SepF is a cell division protein, and the version targeted here comes from an unclassified archaeon of the Candidatus Hadarchaeia. The binder is a nanobody, with three variable loops (CDR1 to CDR3) on a framework.

Target sequence: MESLKRFFKGGPRRPEKIGEDIPVLEIEEAPKVKGPSDIEPIYVKSMDMQSLVDVQEAAEELRAGNLVILDITPLMNQDPAELKRAIDQLKGIAQGVGGDIGRLTESKVIATPKFVRIQFKKVGA

Starting nanobody: DVQLQESGGGSVQAGGSLTLSCTASGLNVSRLPMGWYRQAPGKERELIATISSDGSTRYKDSVQGRFIITRDNTGDNTKSTVTLQMNRLKPEDTAVYYCNTLDTFTWEETWGQGTRVTVSS

Modelled complex:
Amino acid sequence: MESLKRFFKGGPRRPEKIGEDIPVLEIEEAPKVKGPSDIEPIYVKSMDMQSLVDVQEAAEELRAGNLVILDITPLMNQDPAELKRAIDQLKGIAQGVGGDIGRLTESKVIATPKFVRIQFKKVGA
Amino acid sequence: DVQLQESGGGSVQAGGSLTLSCTASGLNVSRLPMGWYRQAPGKERELIATISSDGSTRYKDSVQGRFIITRDNTGDNTKSTVTLQMNRLKPEDTAVYYCNTLDTFTWEETWGQGTRVTVSS
């Protein structure tokens, strides 16, 4: 266990070589170098949206770093106003984790986690 | 932008019938779900019937068998008229009735202005 002895005189003091006592900012983002077998998979999970409860399940997947594809048909047929509320909640959750939300098809919505953005192109591009 | 126009409200005696109409206008409105909701005095707004783009219907249990929702679309998909036939009306059906649609491409919700239905005992 080292101590900051200023160095060694009971009081902090700057050494003549300016900057030696400046704290090094620990940069968290320096990634570990991983071997090929250490890569954690990212999942694309599929689920039905039948009620607002399903939004919370999707939220947990987004926080875990996974993508979620939701079939909106059950809730759309059941209660369009509640579907609107569910989509607003999911949009807020996706934005809050730094992800994205988009419509894949007439019946499917995709939500993405941090660092994943959705881009749409013409079919056959 | 989707536009909605409601009509058909009014006052009836218990046991009577009314027909509500809601016309949606806009690009591809025939592909959007539409529904009828109601709000009785002092109560929260509640869903009573929905109809999907393929004509599938769902009803709240309290109106099942008494209310019938139907849909008629123009061939160019720019107008959709949803009709709610309300039969055997009861005083507890008294409420302001609203139609609703959700544009599932923009996620914009549109509500009608509301039409009052009063059922006298």

The site is mostly helical, running from target Ile72 to Lys91, with nearby strand residues Arg103 and Val109. Numbering is sequential along each chain rather than following an antibody scheme. All structures and binding effects here are computational predictions, with no experimental measurements behind them.

Each trial mutates the incumbent, the best design so far, which is initially the starting nanobody.

## Trial 1: P33A+S52T

Binder Pro33 in CDR1 rests against target Met76 and Pro80, while Ser52 in CDR2 grazes target Asn77. For predicted binding, P33A+S52T is very harmful, and the variant finds no reliable pose. Threonine's extra methyl may fit poorly, but the two effects cannot be separated.

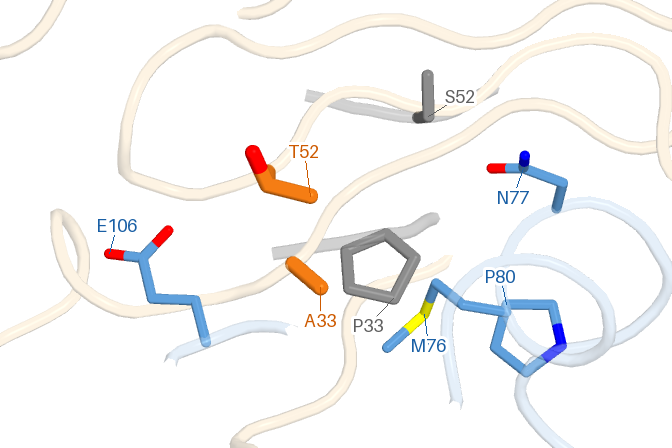
P33A+S52T near target Met76, Asn77 and Pro80, with old side chains gray, new ones orange and target residues blue. The close-ups each come from a single predicted structure, whose polar contacts are dashed; the text follows the consensus of the predictions, so the two can differ.

## Trial 2: T50S+L102D

Binder Thr50 in CDR2 hydrogen-bonds to the target's Asn77 backbone and touches Pro80. Leu102 in CDR3 packs against target Pro80, Leu83 and Lys84. Against the incumbent, T50S+L102D likely loses badly on predicted binding. No dependable pose emerges, perhaps because a charged aspartate suits leucine's greasy surroundings poorly.

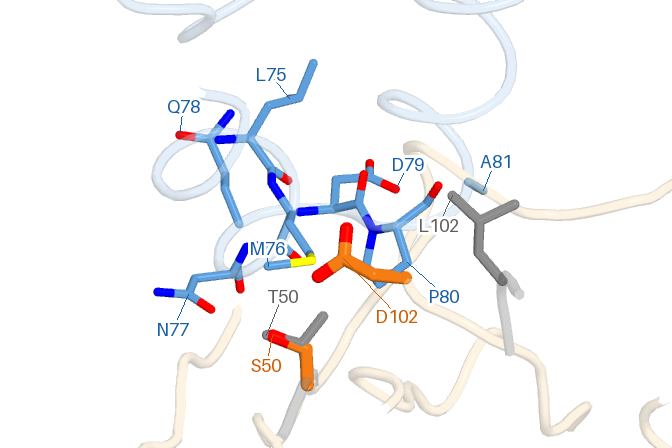
T50S+L102D overlaid on the earlier pose, near target Asn77 and Pro80.

## Trial 3: L102Y+F105S

Binder Leu102 changes again, along with Phe105, a CDR3 residue lying against target Arg103. L102Y+F105S greatly weakens predicted binding and leaves the docking uncertain. Tyrosine's rigid ring may not fit where leucine does, though either mutation could contribute.

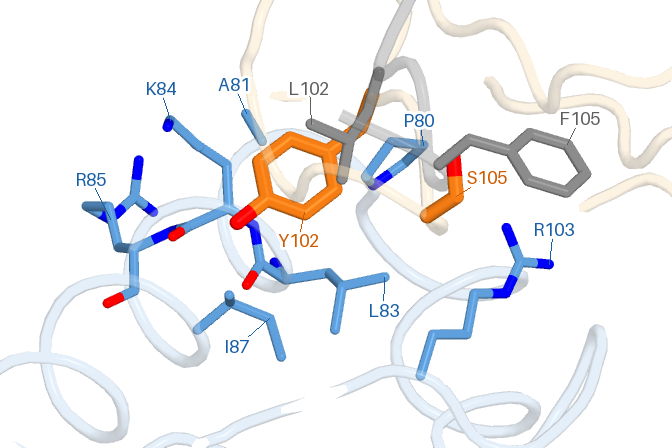
L102Y+F105S overlaid near target Leu83, Lys84 and Arg103.

## Trial 4: T104V+F105E

Both CDR3 residues meet target Arg103, Thr104 through a backbone hydrogen bond and Phe105 by packing. For binding, T104V+F105E is predicted to be very harmful, with no convincing pose. Valine keeps threonine's shape and glutamate could pair with arginine, so the contacts offer no simple explanation.

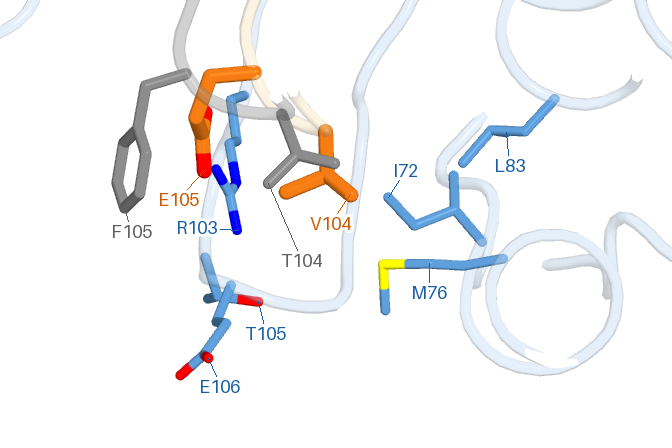
T104V+F105E overlaid near target Ile72, Met76 and Arg103.

## Trial 5: R58H+L102Y

Binder Arg58 in CDR2 only brushes target Asn77 and Gln78, whereas Leu102 sits firmly against the helix. R58H+L102Y likely trails the incumbent by a long way on modelled binding. Its placement is unresolved, and a second loss involving Tyr102 casts suspicion on that ring.

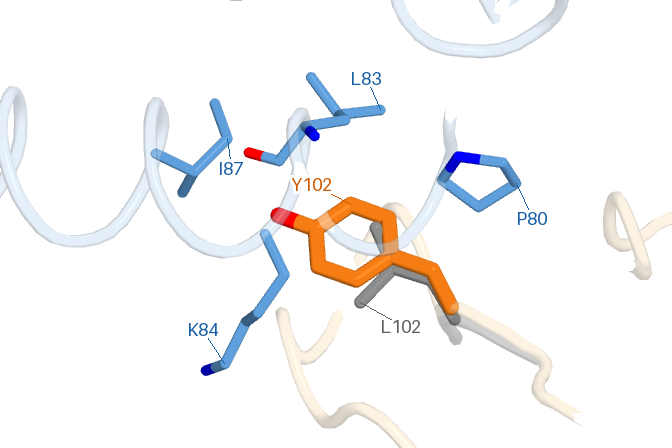
L102Y overlaid near target Pro80, Leu83, Lys84 and Ile87.

## Trial 6: R58L+L102F

The same two binder positions, beside target Gln78 and Leu83 respectively, now receive purely hydrophobic side chains. R58L+L102F sharply weakens computed binding, and no trustworthy pose appears. Phenylalanine lacks tyrosine's hydroxyl, which suggests that size or shape matters at 102.

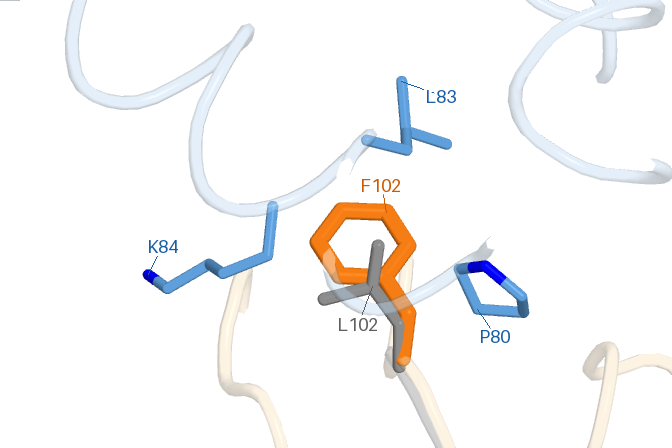
L102F overlaid near target Pro80, Leu83 and Lys84.

## Trial 7: T104Y+E109N

Binder Thr104 makes its backbone bond to target Arg103, and Glu109 in CDR3 lies along target Lys84. For predicted binding, T104Y+E109N is severely damaging. With no settled pose, the cause is a guess: tyrosine may crowd the loop, and asparagine gives up a negative charge beside lysine.

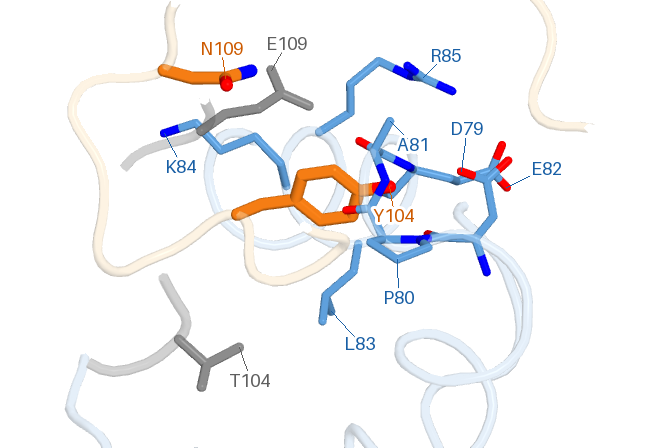
T104Y+E109N overlaid near target Pro80, Leu83 and Lys84.

## Trial 8: F105S+T106N

Binder Phe105 leans on target Arg103, while its CDR3 neighbor Thr106 has no lasting target contact. Against the incumbent, F105S+T106N likely wins on predicted binding, and both mutations are carried forward.

Ser105 only skims target Arg103, Asn106 makes no steady contact, and binder Thr50 loses its packing on target Pro80. These contacts do not explain the gain, though small polar residues might suit this stretch of loop. F105S is tolerated here, making L102Y the likelier problem in trial 3.

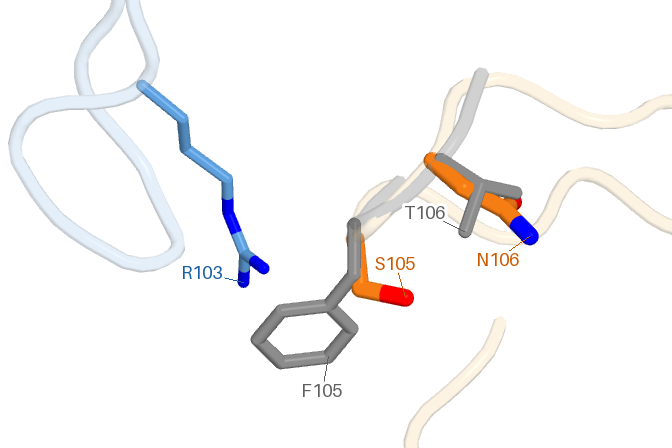
F105S+T106N beside target Arg103.

## Trial 9: S52A+L102Q

Binder Ser52 lightly touches target Asn77, and Leu102 still meets Pro80, Leu83 and Lys84. S52A+L102Q greatly weakens predicted binding, yielding no credible pose. Glutamine is near leucine in size, but its polar tip may be a poor substitute against nonpolar atoms.

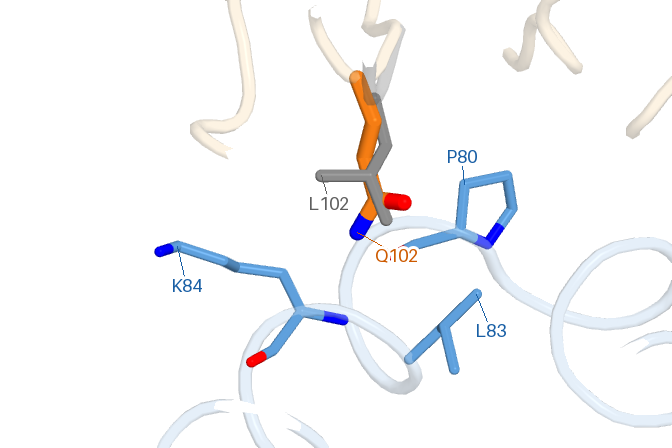
L102Q overlaid near target Pro80, Leu83 and Lys84.

## Trial 10: R31Q+L102W

Binder Arg31 in CDR1 just reaches target Glu106, while Leu102 covers the patch around target Leu83. For binding, R31Q+L102W is computed to be very harmful, and the docking is unclear. Tryptophan may be too bulky, and removing a positive charge near glutamate could add to the cost.

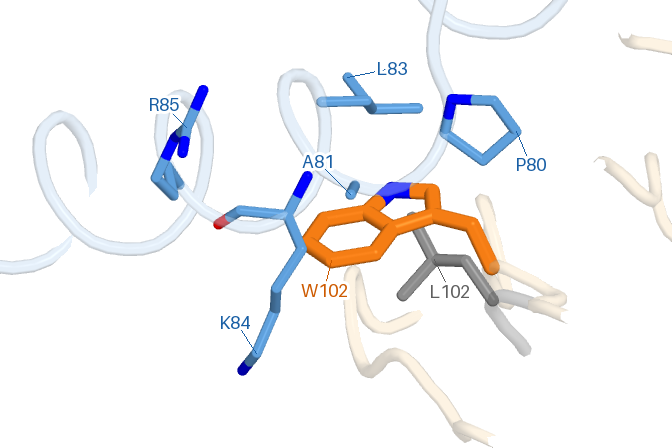
L102W overlaid near target Pro80, Leu83 and Lys84.

## Trial 11: T104V+W107F

In this incumbent, binder Thr104 brushes target Ile72, Met76 and Arg103. Trp107 in CDR3 spans target Ile72, Leu83, Ile87, Lys91 and Val109, with a backbone hydrogen bond to Lys84. T104V+W107F likely falls far behind on predicted binding, without a firm pose. A single ring probably cannot cover this broad hydrophobic surface, although T104V also features in an earlier loss.

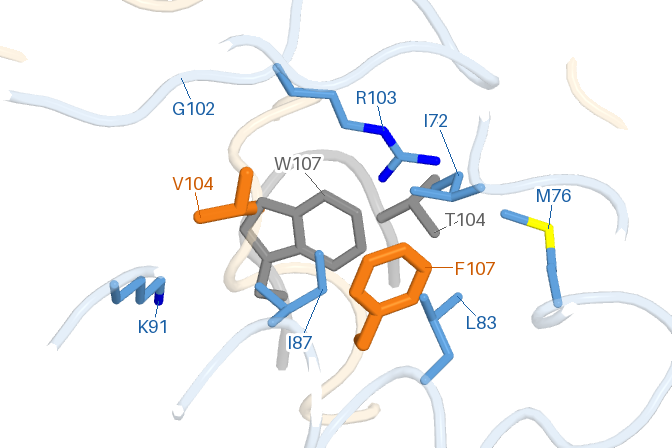
T104V+W107F near target Ile72, Leu83, Ile87 and Arg103.

## Trial 12: P33A+R58N

Binder Pro33 contacts target Met76 and Pro80, and Arg58 now rests on target Gln78. P33A+R58N strengthens predicted binding and becomes the incumbent.

Ala33 keeps only the Met76 contact, and Asn58 grazes target Asn77 and Gln78. Elsewhere, binder Thr50 gains packing on target Gln78, Ser52 settles against Asn77, and Leu102 trades Pro80 for Met76. The smaller side chains may let the nanobody seat itself differently. P33A's presence here suggests that S52T, or the older background, accounts for trial 1.

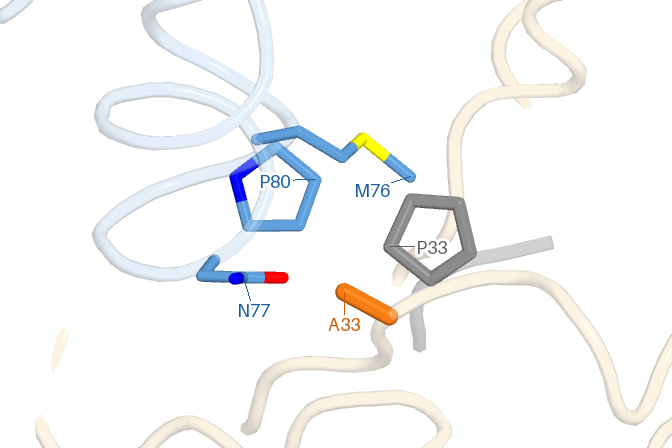
P33A near target Met76, Asn77 and Pro80.

## Trial 13: T50D+E109P

Binder Thr50 bonds to the target's Asn77 backbone and touches Gln78, while Glu109 lies against target Lys84. For predicted binding, T50D+E109P is strongly detrimental, with no reliable pose. Aspartate may be repelled by target Asp79, and proline both removes a charge and constrains the CDR3 backbone.

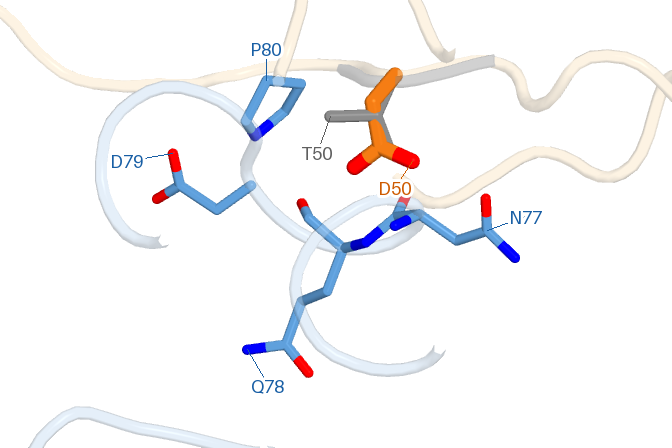
T50D overlaid near target Asn77, Gln78, Asp79 and Pro80.

## Trial 14: N100I+T104W

Binder Asn100 in CDR3 skims target Pro80 and Ala81. Thr104 now packs against target Ile72 and Met76 as well as bonding to Arg103. Against the incumbent, N100I+T104W likely loses heavily on computed binding. The pose is uncertain, possibly because tryptophan needs more room than this spot offers.

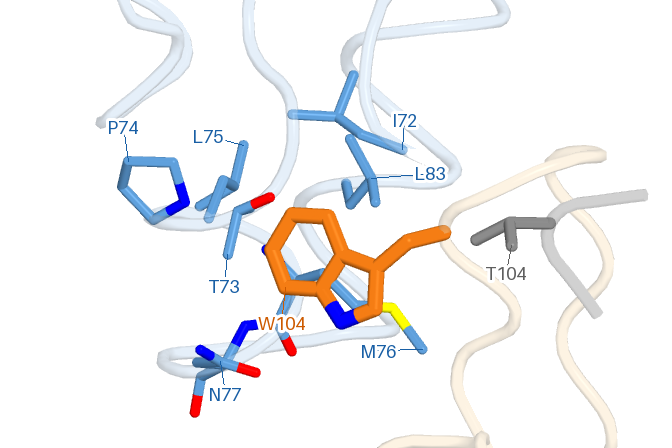
T104W overlaid near target Ile72, Met76 and Leu83.

## Trial 15: T104I+W107F

Binder Thr104 and Trp107 share target Ile72, with Trp107 extending to Leu83, Ile87 and Val109. T104I+W107F greatly weakens modelled binding and produces no convincing pose. Extra hydrophobic bulk at 104 apparently cannot offset the smaller ring, and losing threonine's hydroxyl may itself hurt.

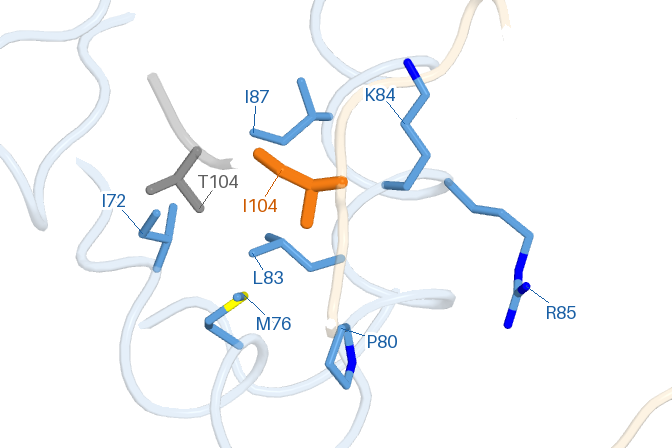
T104I overlaid near target Ile72, Met76 and Leu83.

## Trial 16: T104D+S105Y

Binder Thr104 sits against target Ile72 and Met76, and Ser105 brushes target Arg103. For binding, T104D+S105Y is predicted to be very harmful, leaving no dependable pose. Aspartate probably suits those nonpolar neighbors poorly, while tyrosine returns a ring to a position that does well without one.

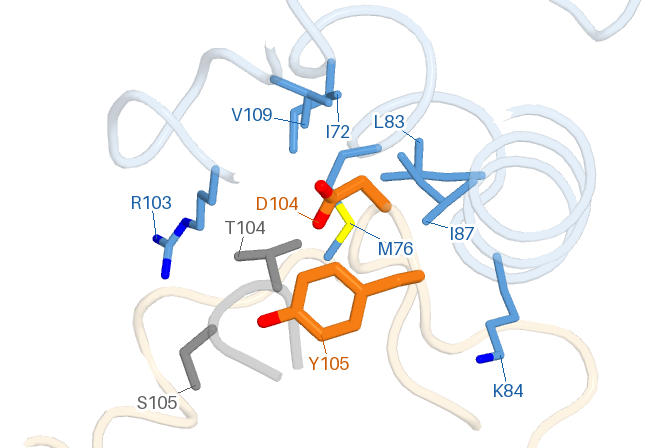
T104D+S105Y overlaid near target Ile72, Met76 and Arg103.

## Trial 17: L32I+N100D

Binder Leu32 in CDR1 grazes target Met76, and Asn100 grazes target Pro80 and Ala81. L32I+N100D likely loses to the incumbent by a wide margin on predicted binding, with its placement unresolved. Such light contacts explain little, though a new charge near target Asp79 might be unfavorable.

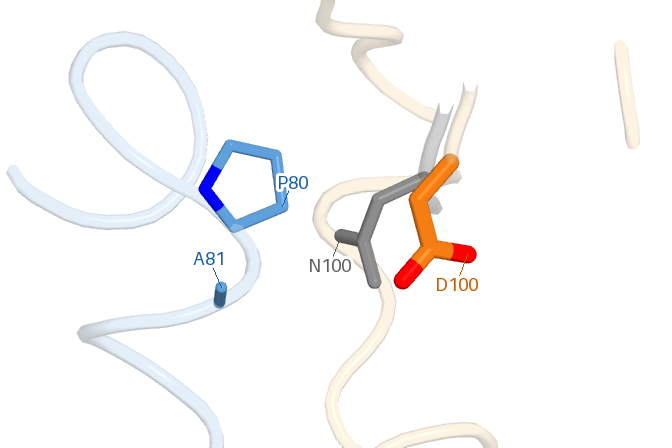
N100D overlaid near target Pro80 and Ala81.

## Trial 18: M34I+N58Y

Binder Met34 in CDR1 has no persistent target contact, and Asn58 lightly touches target Asn77 and Gln78. M34I+N58Y strengthens predicted binding, and both mutations are kept.

Tyr58 lies against target Gln78, while Ile34 makes no steady contact. Binder Thr50 shifts its hydrogen bond from the target's Asn77 backbone to that of Gln78 and gains packing on Asn77 and Pro80. The ring plausibly gives glutamine a flat surface to rest on, but Ile34 could also help from within the fold.

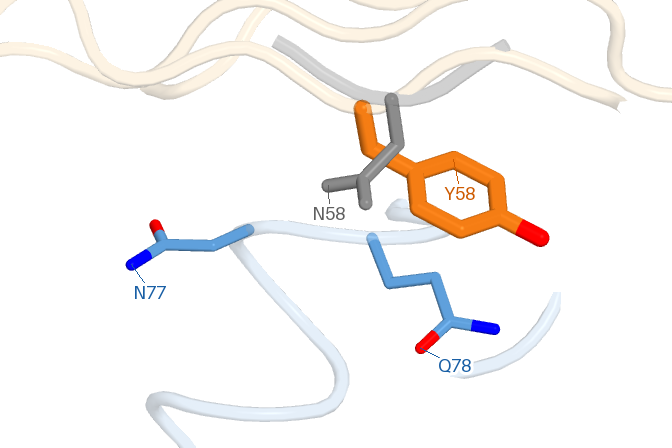
N58Y beside target Asn77 and Gln78.

## What this target wants

The best design is the one from trial 18, carrying P33A+M34I+R58Y+F105S+T106N. It has a confidently modelled interface and is predicted to bind far better than the start.

Final nanobody: DVQLQESGGGSVQAGGSLTLSCTASGLNVSRLAIGWYRQAPGKERELIATISSDGSTYYKDSVQGRFIITRDNTGDNTKSTVTLQMNRLKPEDTAVYYCNTLDTSNWEETWGQGTRVTVSS

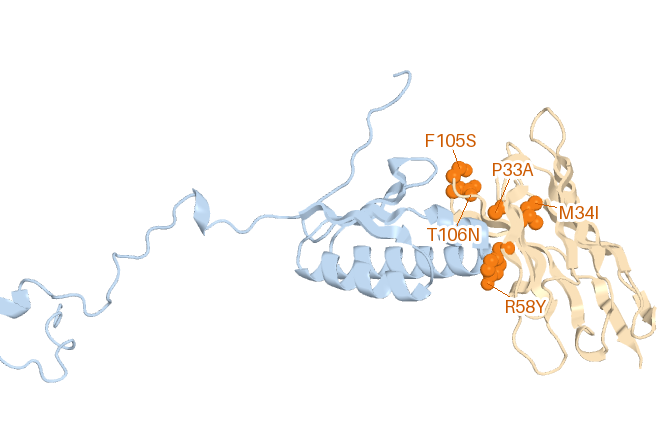
The final complex, with the target pale blue, the binder pale orange and the changed side chains as orange spheres.

The predictions favor keeping three CDR3 residues on the target's hydrophobic face. Binder Leu102 supplies a medium aliphatic side chain for Met76, Leu83 and Lys84. Thr104 fits against Ile72 and Met76 while its backbone bonds to Arg103. Trp107 spreads a large ring system over Ile72, Ile87, Lys91 and Val109.

Around them, the favored design retains binder Glu109 beside target Lys84, and the small hydroxyl-bearing Thr50 and Ser52 along target Asn77 to Pro80. Framework Tyr37 hydrogen-bonds to target Asp79 and the Ala81 backbone, supported by Leu47 and Trp111, though no trial tests these three. The gains come with alanine at binder position 33, small polar residues at 105 and 106, and finally tyrosine at 58 with isoleucine at 34.

The predictions argue against aromatic or polar residues at binder position 102, any tested replacement of Thr104 or Asn100, a smaller ring at 107, and losing Glu109. Because every trial pairs two mutations, the repeated losses at 102 and 104 are the firmest guide to what to avoid.